The target was cytochrome c from Rhizobium.

Target sequence: MRLLQARLFLLLVIGVGSLADASFSGSDLVPLRKQDMKDISAAAKAISDMFLDPTTYDAKALSSAAQTISAKSGQTIIEHFSFEIPAAGSDAKANILEDRNRFARLADDLKAYADALGAAAQKNPGEMANDMRMKPGKPMSGGPFGTDVSAEMLGSIPAEHLFHLMLQTCKACHARFREKHQ

Starting minibinder sequence: DDDDEEFIEYLMEGEEAMLKAKSPEEAEKKAKEIIKKSKNPERLYKYAKRFFPYFIKNKEKFFKKI

Predicted structure:
């Protein structure tokens, strides 16, 4: 009897608490944006570490990091930066609202590169394959900028090169749309 | 976590420097400036050597010029 009552009480408390805490308002966007950028940076560093030292490559770790970036880019970041700009405590510039097409393009490119990195992890469940690496001395130019790119086209690019294209996308967005601190 | 953001910021700055450089010599100079500002110059040097091998061939010579 006590065990059944404790289970019922626990289930009711969990259900009520979850619904009450799931609320999210526009006034909470600045902390959310900042946390999302921290999560993206940590994921990007994890990816970079695996390319720097391939003996640390873990396909699940690459897939998880890519999923983090993908989930926080594309339409998600477009919507999160759709109002309350400029805002106190935020480096986001008001031109995000004016230049929406460029902001959206960069957000979608970030997601496309992240998804392609995730696909590379799925194709390489063991050690880092040679075809995931950039060739020594090859310039890091010639990505598919400003064009429609398919998952098939991105799948033919070495994963290490895709990571550099992703970094260039991050830089383009920050250079245009973020106030520089320090 | 803040160190992650700083490291990625310097990697992004390096990507821009490579895209805008008019010569290998200009790219190497920009890479040295970025690495000199960092709290982790050795790790950024490893990245630069991995991805810009034409410009950073000798570690000792590189750091003596910084």
């Amino acid at each position: 009897m006590r065990l059944l009552q404790a289970r019922l009480f626990l289930l009711l408390v969990i259900g009520v608490g979850s619904l009450a805490d799931a609320s999210f308002s526009g006034s909470d966007l600045v902390p959310l944006r900042k946390q999302d950028m921290k999560d993206i940076s940590a994921a990007a560093k994890a990816i970079s570490d695996m390319f720097l030292d391939p003996t640390t490559y873990d396909a699940k770790a690459l897939s998880s990091a890519a999923q983090t970036i993908s989930a926080k880019s594309g339409q998600t970041i477009i919507e999160h930066f759709s109002f309350e700009i400029p805002a106190a405590g935020s480096d986001a510039k008001a031109n995000i609202l004016e230049d929406r097409n460029r902001f959206a393009r960069l957000a979608d490119d970030l997601k496309a590169y992240a998804d392609a990195l995730g696909a590379a992890a799925q194709k390489n469940p063991g050690e880092m394959a040679n075809d995931m690496r950039m060739k020594p001395g090859k310039p890091m130019s010639g990505g598919p900028f400003g064009t429609d790119v398919s998952a098939e086209m991105l799948g033919s690019i070495p994963a290490e090169h895709l990571f550099h294209l992703m970094l260039q996308t991050c830089k383009a967005c920050h250079a245009r749309f973020r106030e520089k601190h320090q | 976590d803040d160190d992650d953001e700083e490291f990625i910021e310097y990697l992004m700055e390096g990507e821009e420097a490579m895209l805008k450089a008019k010569s290998p010599e200009e790219a190497e100079k920009k890479a040295k400036e970025i690495i000199k500002k960092s709290k982790n110059p050795e790790r950024l040097y490893k990245y630069a050597k991995r991805f810009f091998p034409y410009f950073i061939k000798n570690k000792e010579k590189f750091f003596k010029k910084i």

All structures described here were computed rather than measured, as was every gain, loss or tie in binding.

The first design combined Y47->H and R50->Y in the binder's third helix. Y47 had rested against target L52, while R50 had formed a salt bridge with E160 near the like-charged R133. In the prediction, the pair appeared to compromise binding severely, and the starting design remained the incumbent. H47 hydrogen-bonded to target D49, and Y50 to E160. These bonds may have been poor compensation for the salt bridge, although neither mutation was tested alone.

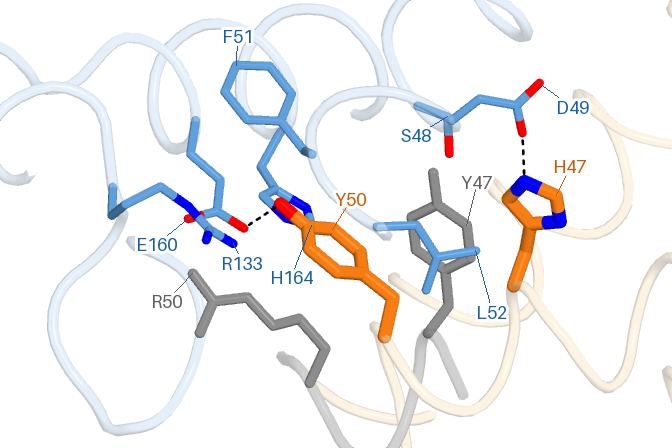
R50->Y and Y47->H near target D49, L52 and E160, with old side chains gray, new ones orange and target residues blue. These views use one predicted model apiece and draw its polar contacts as dashes; only those that persist from model to model count as bonds in the text.

The next design paired E5->W, in the first helix, with Y47->R. E5 had lain against target K38 and S41, and Y47 against L52. Against the incumbent, it likely lost on predicted binding. W5 turned to target H174 and R178, while R47 kept L52 and hydrogen-bonded to H164. Removing an acid and adding a base may have suited this lysine-rich surface poorly.

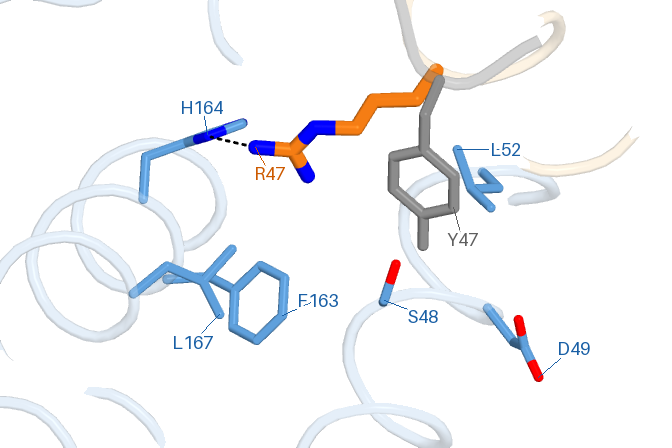
Y47->R beside target L52 and H164.

L11->Q and E15->Q both altered the first helix, where L11 had touched target L167 and E15 had hydrogen-bonded to H164 and Q168. According to the prediction, this variant bound far worse than the incumbent. Q11 gained a hydrogen bond to target S48, and Q15 still bonded to H164 but left L167 and Q168. A polar amide beside the hydrophobic L167 was one plausible cost.

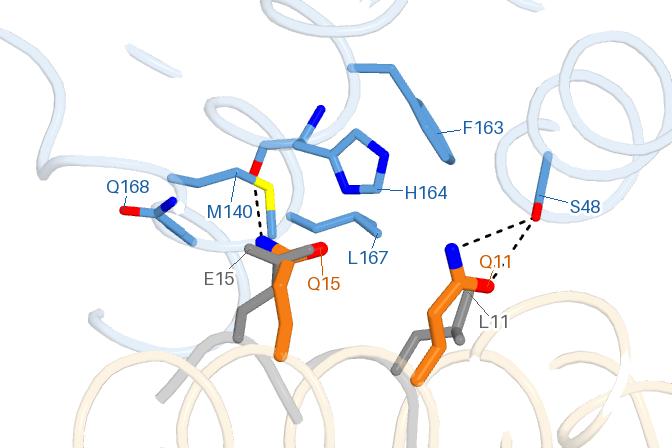
E15->Q and L11->Q near target S48, H164, L167 and Q168.

M12->I replaced a first-helix methionine that had lain across target C170, K171 and H174. Predicted binding was, tentatively, much reduced. The variant could not be placed reliably on the target. Isoleucine branches close to the backbone, which may have crowded the site or weakened the helix.

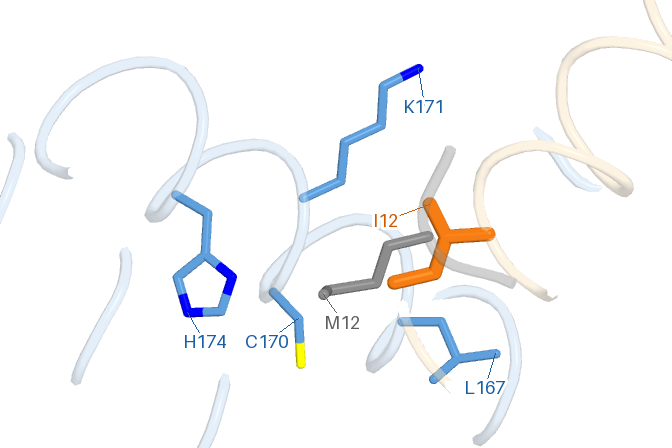
M12->I with target L167, C170, K171 and H174.

L11->F enlarged the side chain facing target L167, and was accompanied by Y54->N, at a third-helix position without a consistent target contact. Predicted affinity was heavily compromised. F11 reached target H164 as well as L167, N54 found no lasting partner, and the binder shifted. The larger ring may have displaced it, but the loss of the tyrosine could also have contributed.

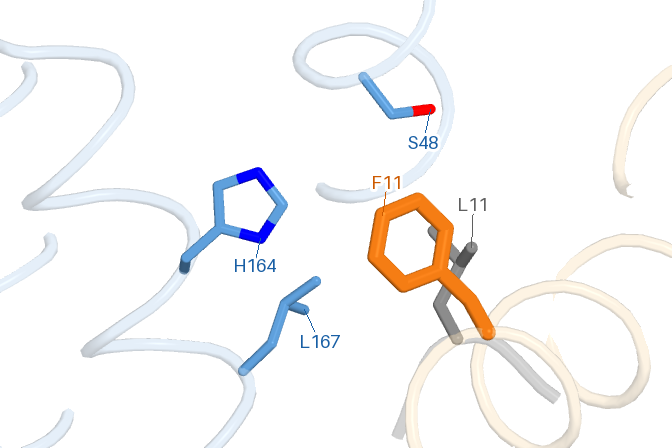
L11->F near target S48, H164 and L167.

E15->M and F51->M changed two residues flanking target H164. E15 had hydrogen-bonded to it and to Q168, while F51 had touched it and E160. The pair appeared to boost binding in the prediction, and this design became the incumbent. M15 lay along target H164, L167 and Q168 without hydrogen bonds, M51 reached M134, and binder Y54 now met K135 and P136. Flexible, nonpolar side chains probably fitted this region well, though their separate contributions were unresolved.

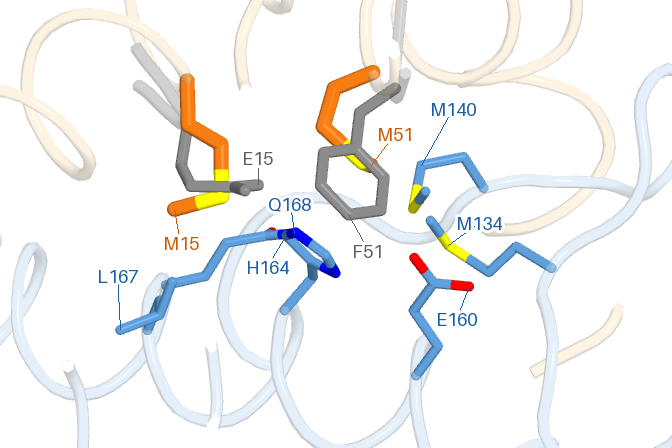
E15->M and F51->M among target M134, H164, L167 and Q168.

R43->E reversed a third-helix charge that had paired with target D49 while sitting near K45. Against the incumbent, the design was predicted to lose on binding. E43 made the opposite arrangement, pairing with K45 beside the like-charged D49, and binder Y54 lost its hold on target M134 and K135. The neighbouring acid may therefore have mattered more than the lysine.

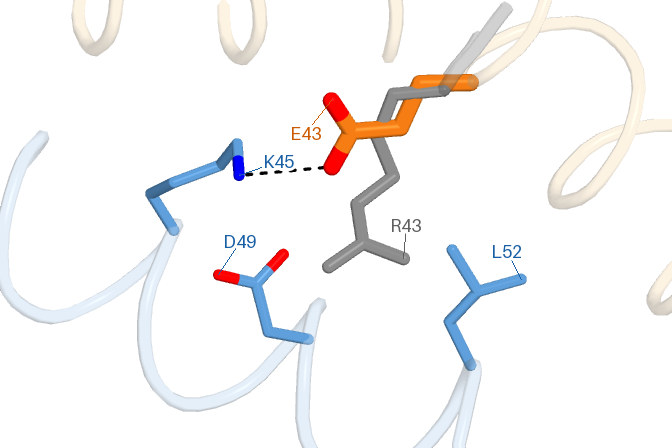
R43->E with target K45, D49 and L52.

F62->Y added a hydroxyl to a residue in the binder's C-terminal loop that had touched target H161. The variant was predicted to bind better than the incumbent and replaced it. Y62 contacted target M134, P139 and H161, hydrogen-bonded to the backbone of K135, and bonded to H161 through its own backbone. Binder F63 and K64 also gained contacts, suggesting that the hydroxyl helped anchor the whole loop.

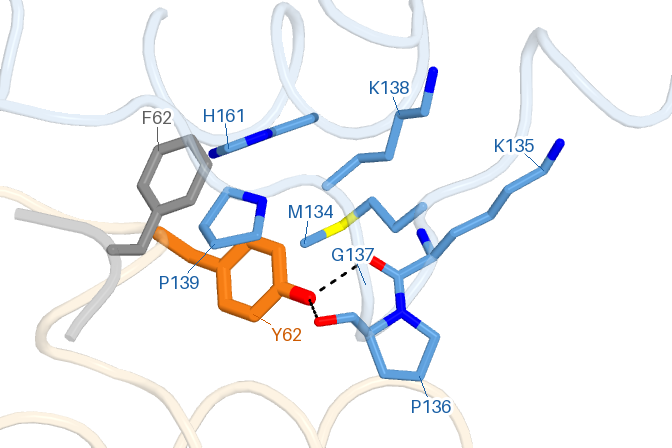
F62->Y near target M134, K135, P139 and H161, with the old binder superimposed on the new pose.

M12->L was combined with P24->E. M12 had by then been touching target L167, C170 and K171, whereas P24, in the second helix, had no regular partner on the target. Computed binding was tentatively improved, and both mutations were carried forward. L12 kept the same neighbours, E24 stayed clear of the interface, and binder F55 gained target H164. The mutated residues' own contacts did not explain the gain.

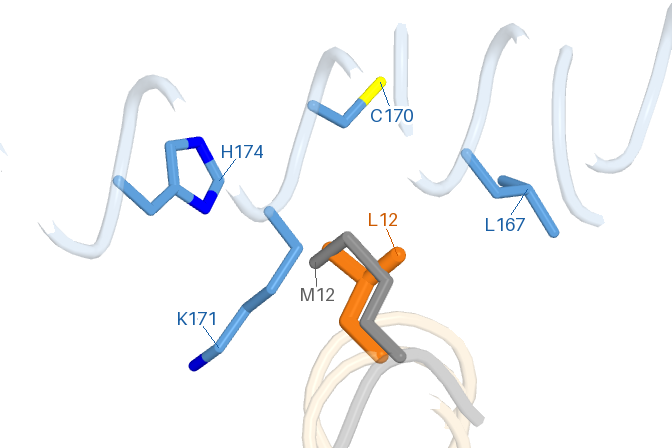
M12->L beside target L167, C170 and K171.

E5->D shortened the acid lying against target K38 and S41, and L19->F enlarged a first-helix residue that had only grazed Q168. Predicted affinity fell sharply. No dependable bound arrangement emerged. Aspartate's shorter reach and lower helix propensity, or phenylalanine's bulk, could have been responsible.

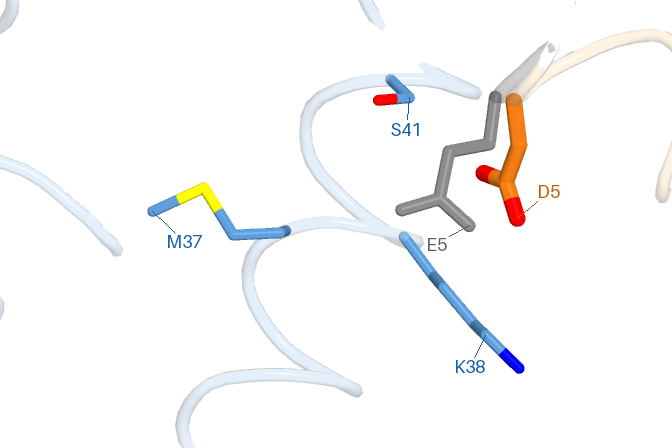
E5->D near target M37, K38 and S41, with the variant superimposed on the earlier design's pose.

Y62->F and F63->L altered the binder's loop. Y62 had hydrogen-bonded to the backbone of target K135 and G137, and F63 had covered H164 and Q168. Together they appeared to compromise binding greatly in the model. The binder shifted, F62 moved to target F145, Q168 and K171, and L63 made no stable contact. This was consistent with an anchoring role for the hydroxyl, though the smaller residue at 63 may have added to the loss.

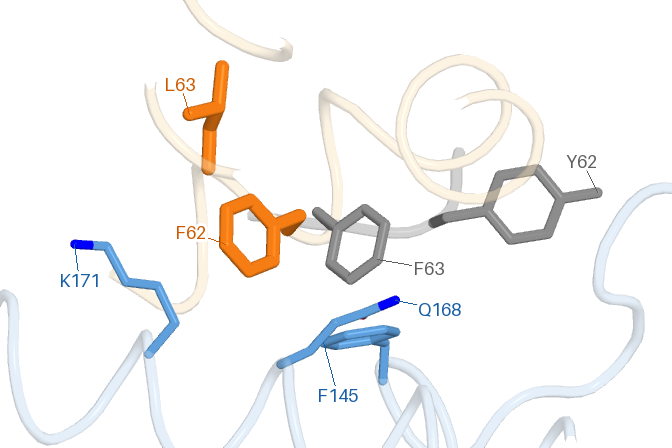
Y62->F and F63->L with target F145, Q168 and K171, the old binder superimposed on the new pose.

M51->Q introduced an amide where methionine had nestled against target M134 and H164. Against the incumbent, it likely lost on predicted binding, and by a wide margin. The model yielded no trustworthy complex. Since glutamine is similar in size, and phenylalanine had been accommodated earlier, the site seemed to need a nonpolar side chain.

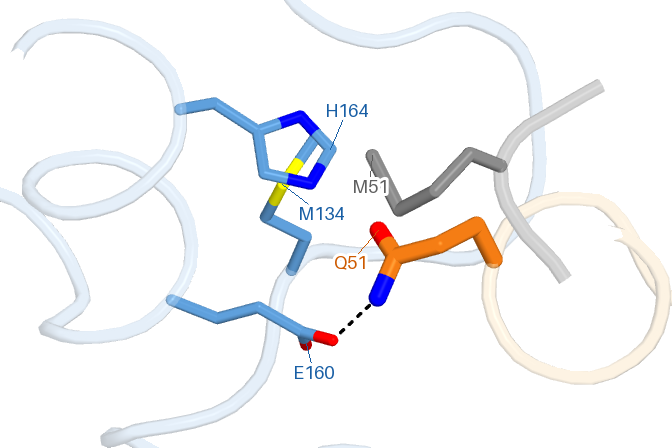
M51->Q near target M134, E160 and H164.

I8->T changed a first-helix residue that had spanned target S41, A44 and K45. According to the prediction, the variant bound worse than the incumbent. T8 hydrogen-bonded to the backbone of S41 but no longer reached A44 or K45. The new bond apparently did not repay the lost nonpolar packing.

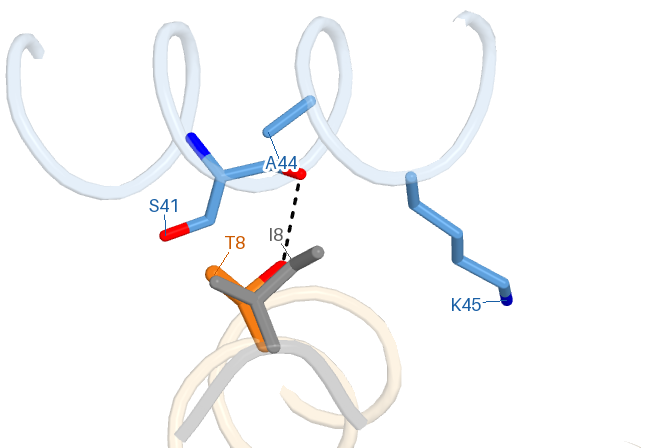
I8->T with target S41, A44 and K45.

E16->Q neutralized the first-helix partner of target K171, while Y54->L replaced a tyrosine that had hydrogen-bonded to the backbone of M134 and K135. Modelled binding was tentatively judged to be much reduced. Both new residues kept their neighbours, but the salt bridge and the hydrogen bonds disappeared. Packing alone seemed insufficient at one or both positions.

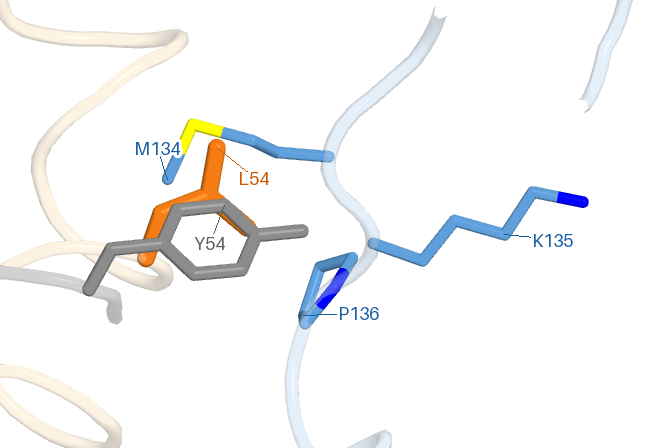
Y54->L beside target M134, K135 and P136.

F55->L removed a third-helix aromatic ring that had leaned on target H164. Predicted affinity was severely compromised. L55 made no persistent target contact, and binder K64 lost target F145. Leucine was probably too short to reach the histidine, and may also have supported the binder's loop less well.

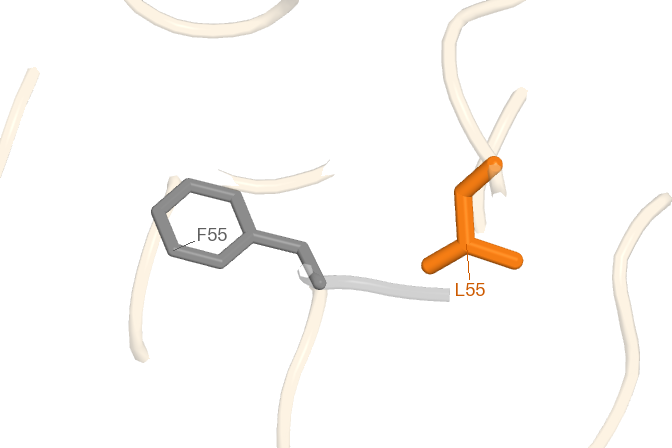
F55->L, with the old binder superimposed on the new pose and no target residue near enough to draw.

L12->M restored the original residue where leucine had touched target L167, C170 and K171. The mutation appeared to be neutral in the prediction, and the incumbent was retained. M12 met the same residues. This suggested that the earlier gain from M12->L with P24->E owed more to E24, perhaps through an effect on the binder's own fold.

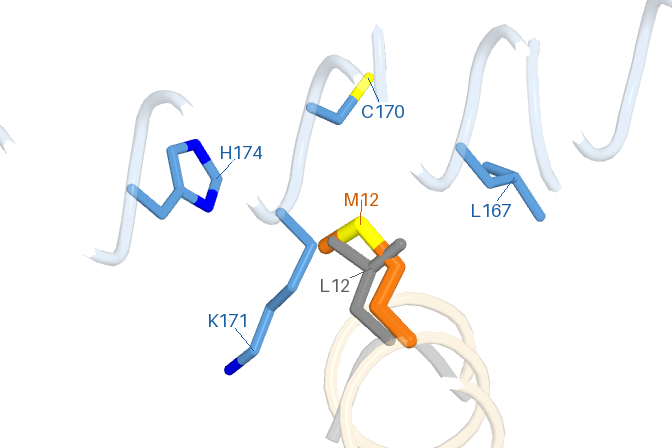
L12->M with target L167, C170 and K171.

The best design overall carried M12->L, E15->M, P24->E, F51->M and F62->Y. It had a confidently modelled interface and was predicted to bind far better than the starting design.

Its sequence: DDDDEEFIEYLLEGMEAMLKAKSEEEAEKKAKEIIKKSKNPERLYKYAKRMFPYFIKNKEKYFKKI

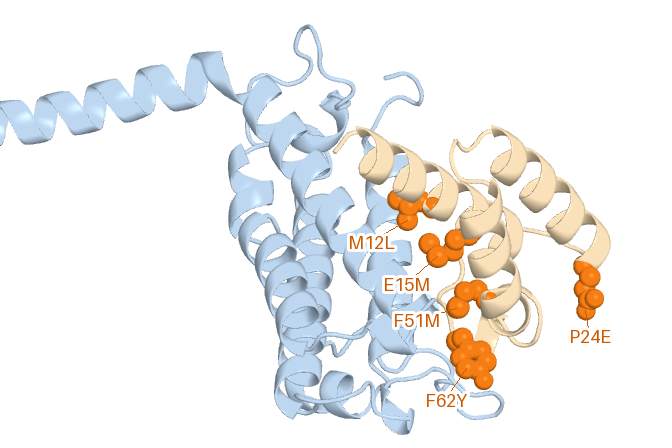
The final complex, with the target pale blue, the binder pale orange and side chains differing from the start as orange spheres.

The predictions favored a largely nonpolar centre on the binder. This meant isoleucine at 8 against target A44 and K45, leucine or methionine at 12 against L167, C170 and K171, methionine at 51 against M134 and H164, and phenylalanine at 55 against H164. Methionine at 15 was also favored, though tested only alongside M51. Tyrosine at 62, and less certainly at 54, supplied hydrogen bonds to the backbone of the target loop around K135.

Around this centre, the predictions favored arginine at binder position 43, facing target D49 and D53. The salt bridges from binder E16 to target K171 and from binder R50 to target E160 also seemed worth keeping, although each was removed only in a double mutant. The changes to avoid were polar residues at 8 or 51, isoleucine at 12, leucine at 55 and an acid at 43.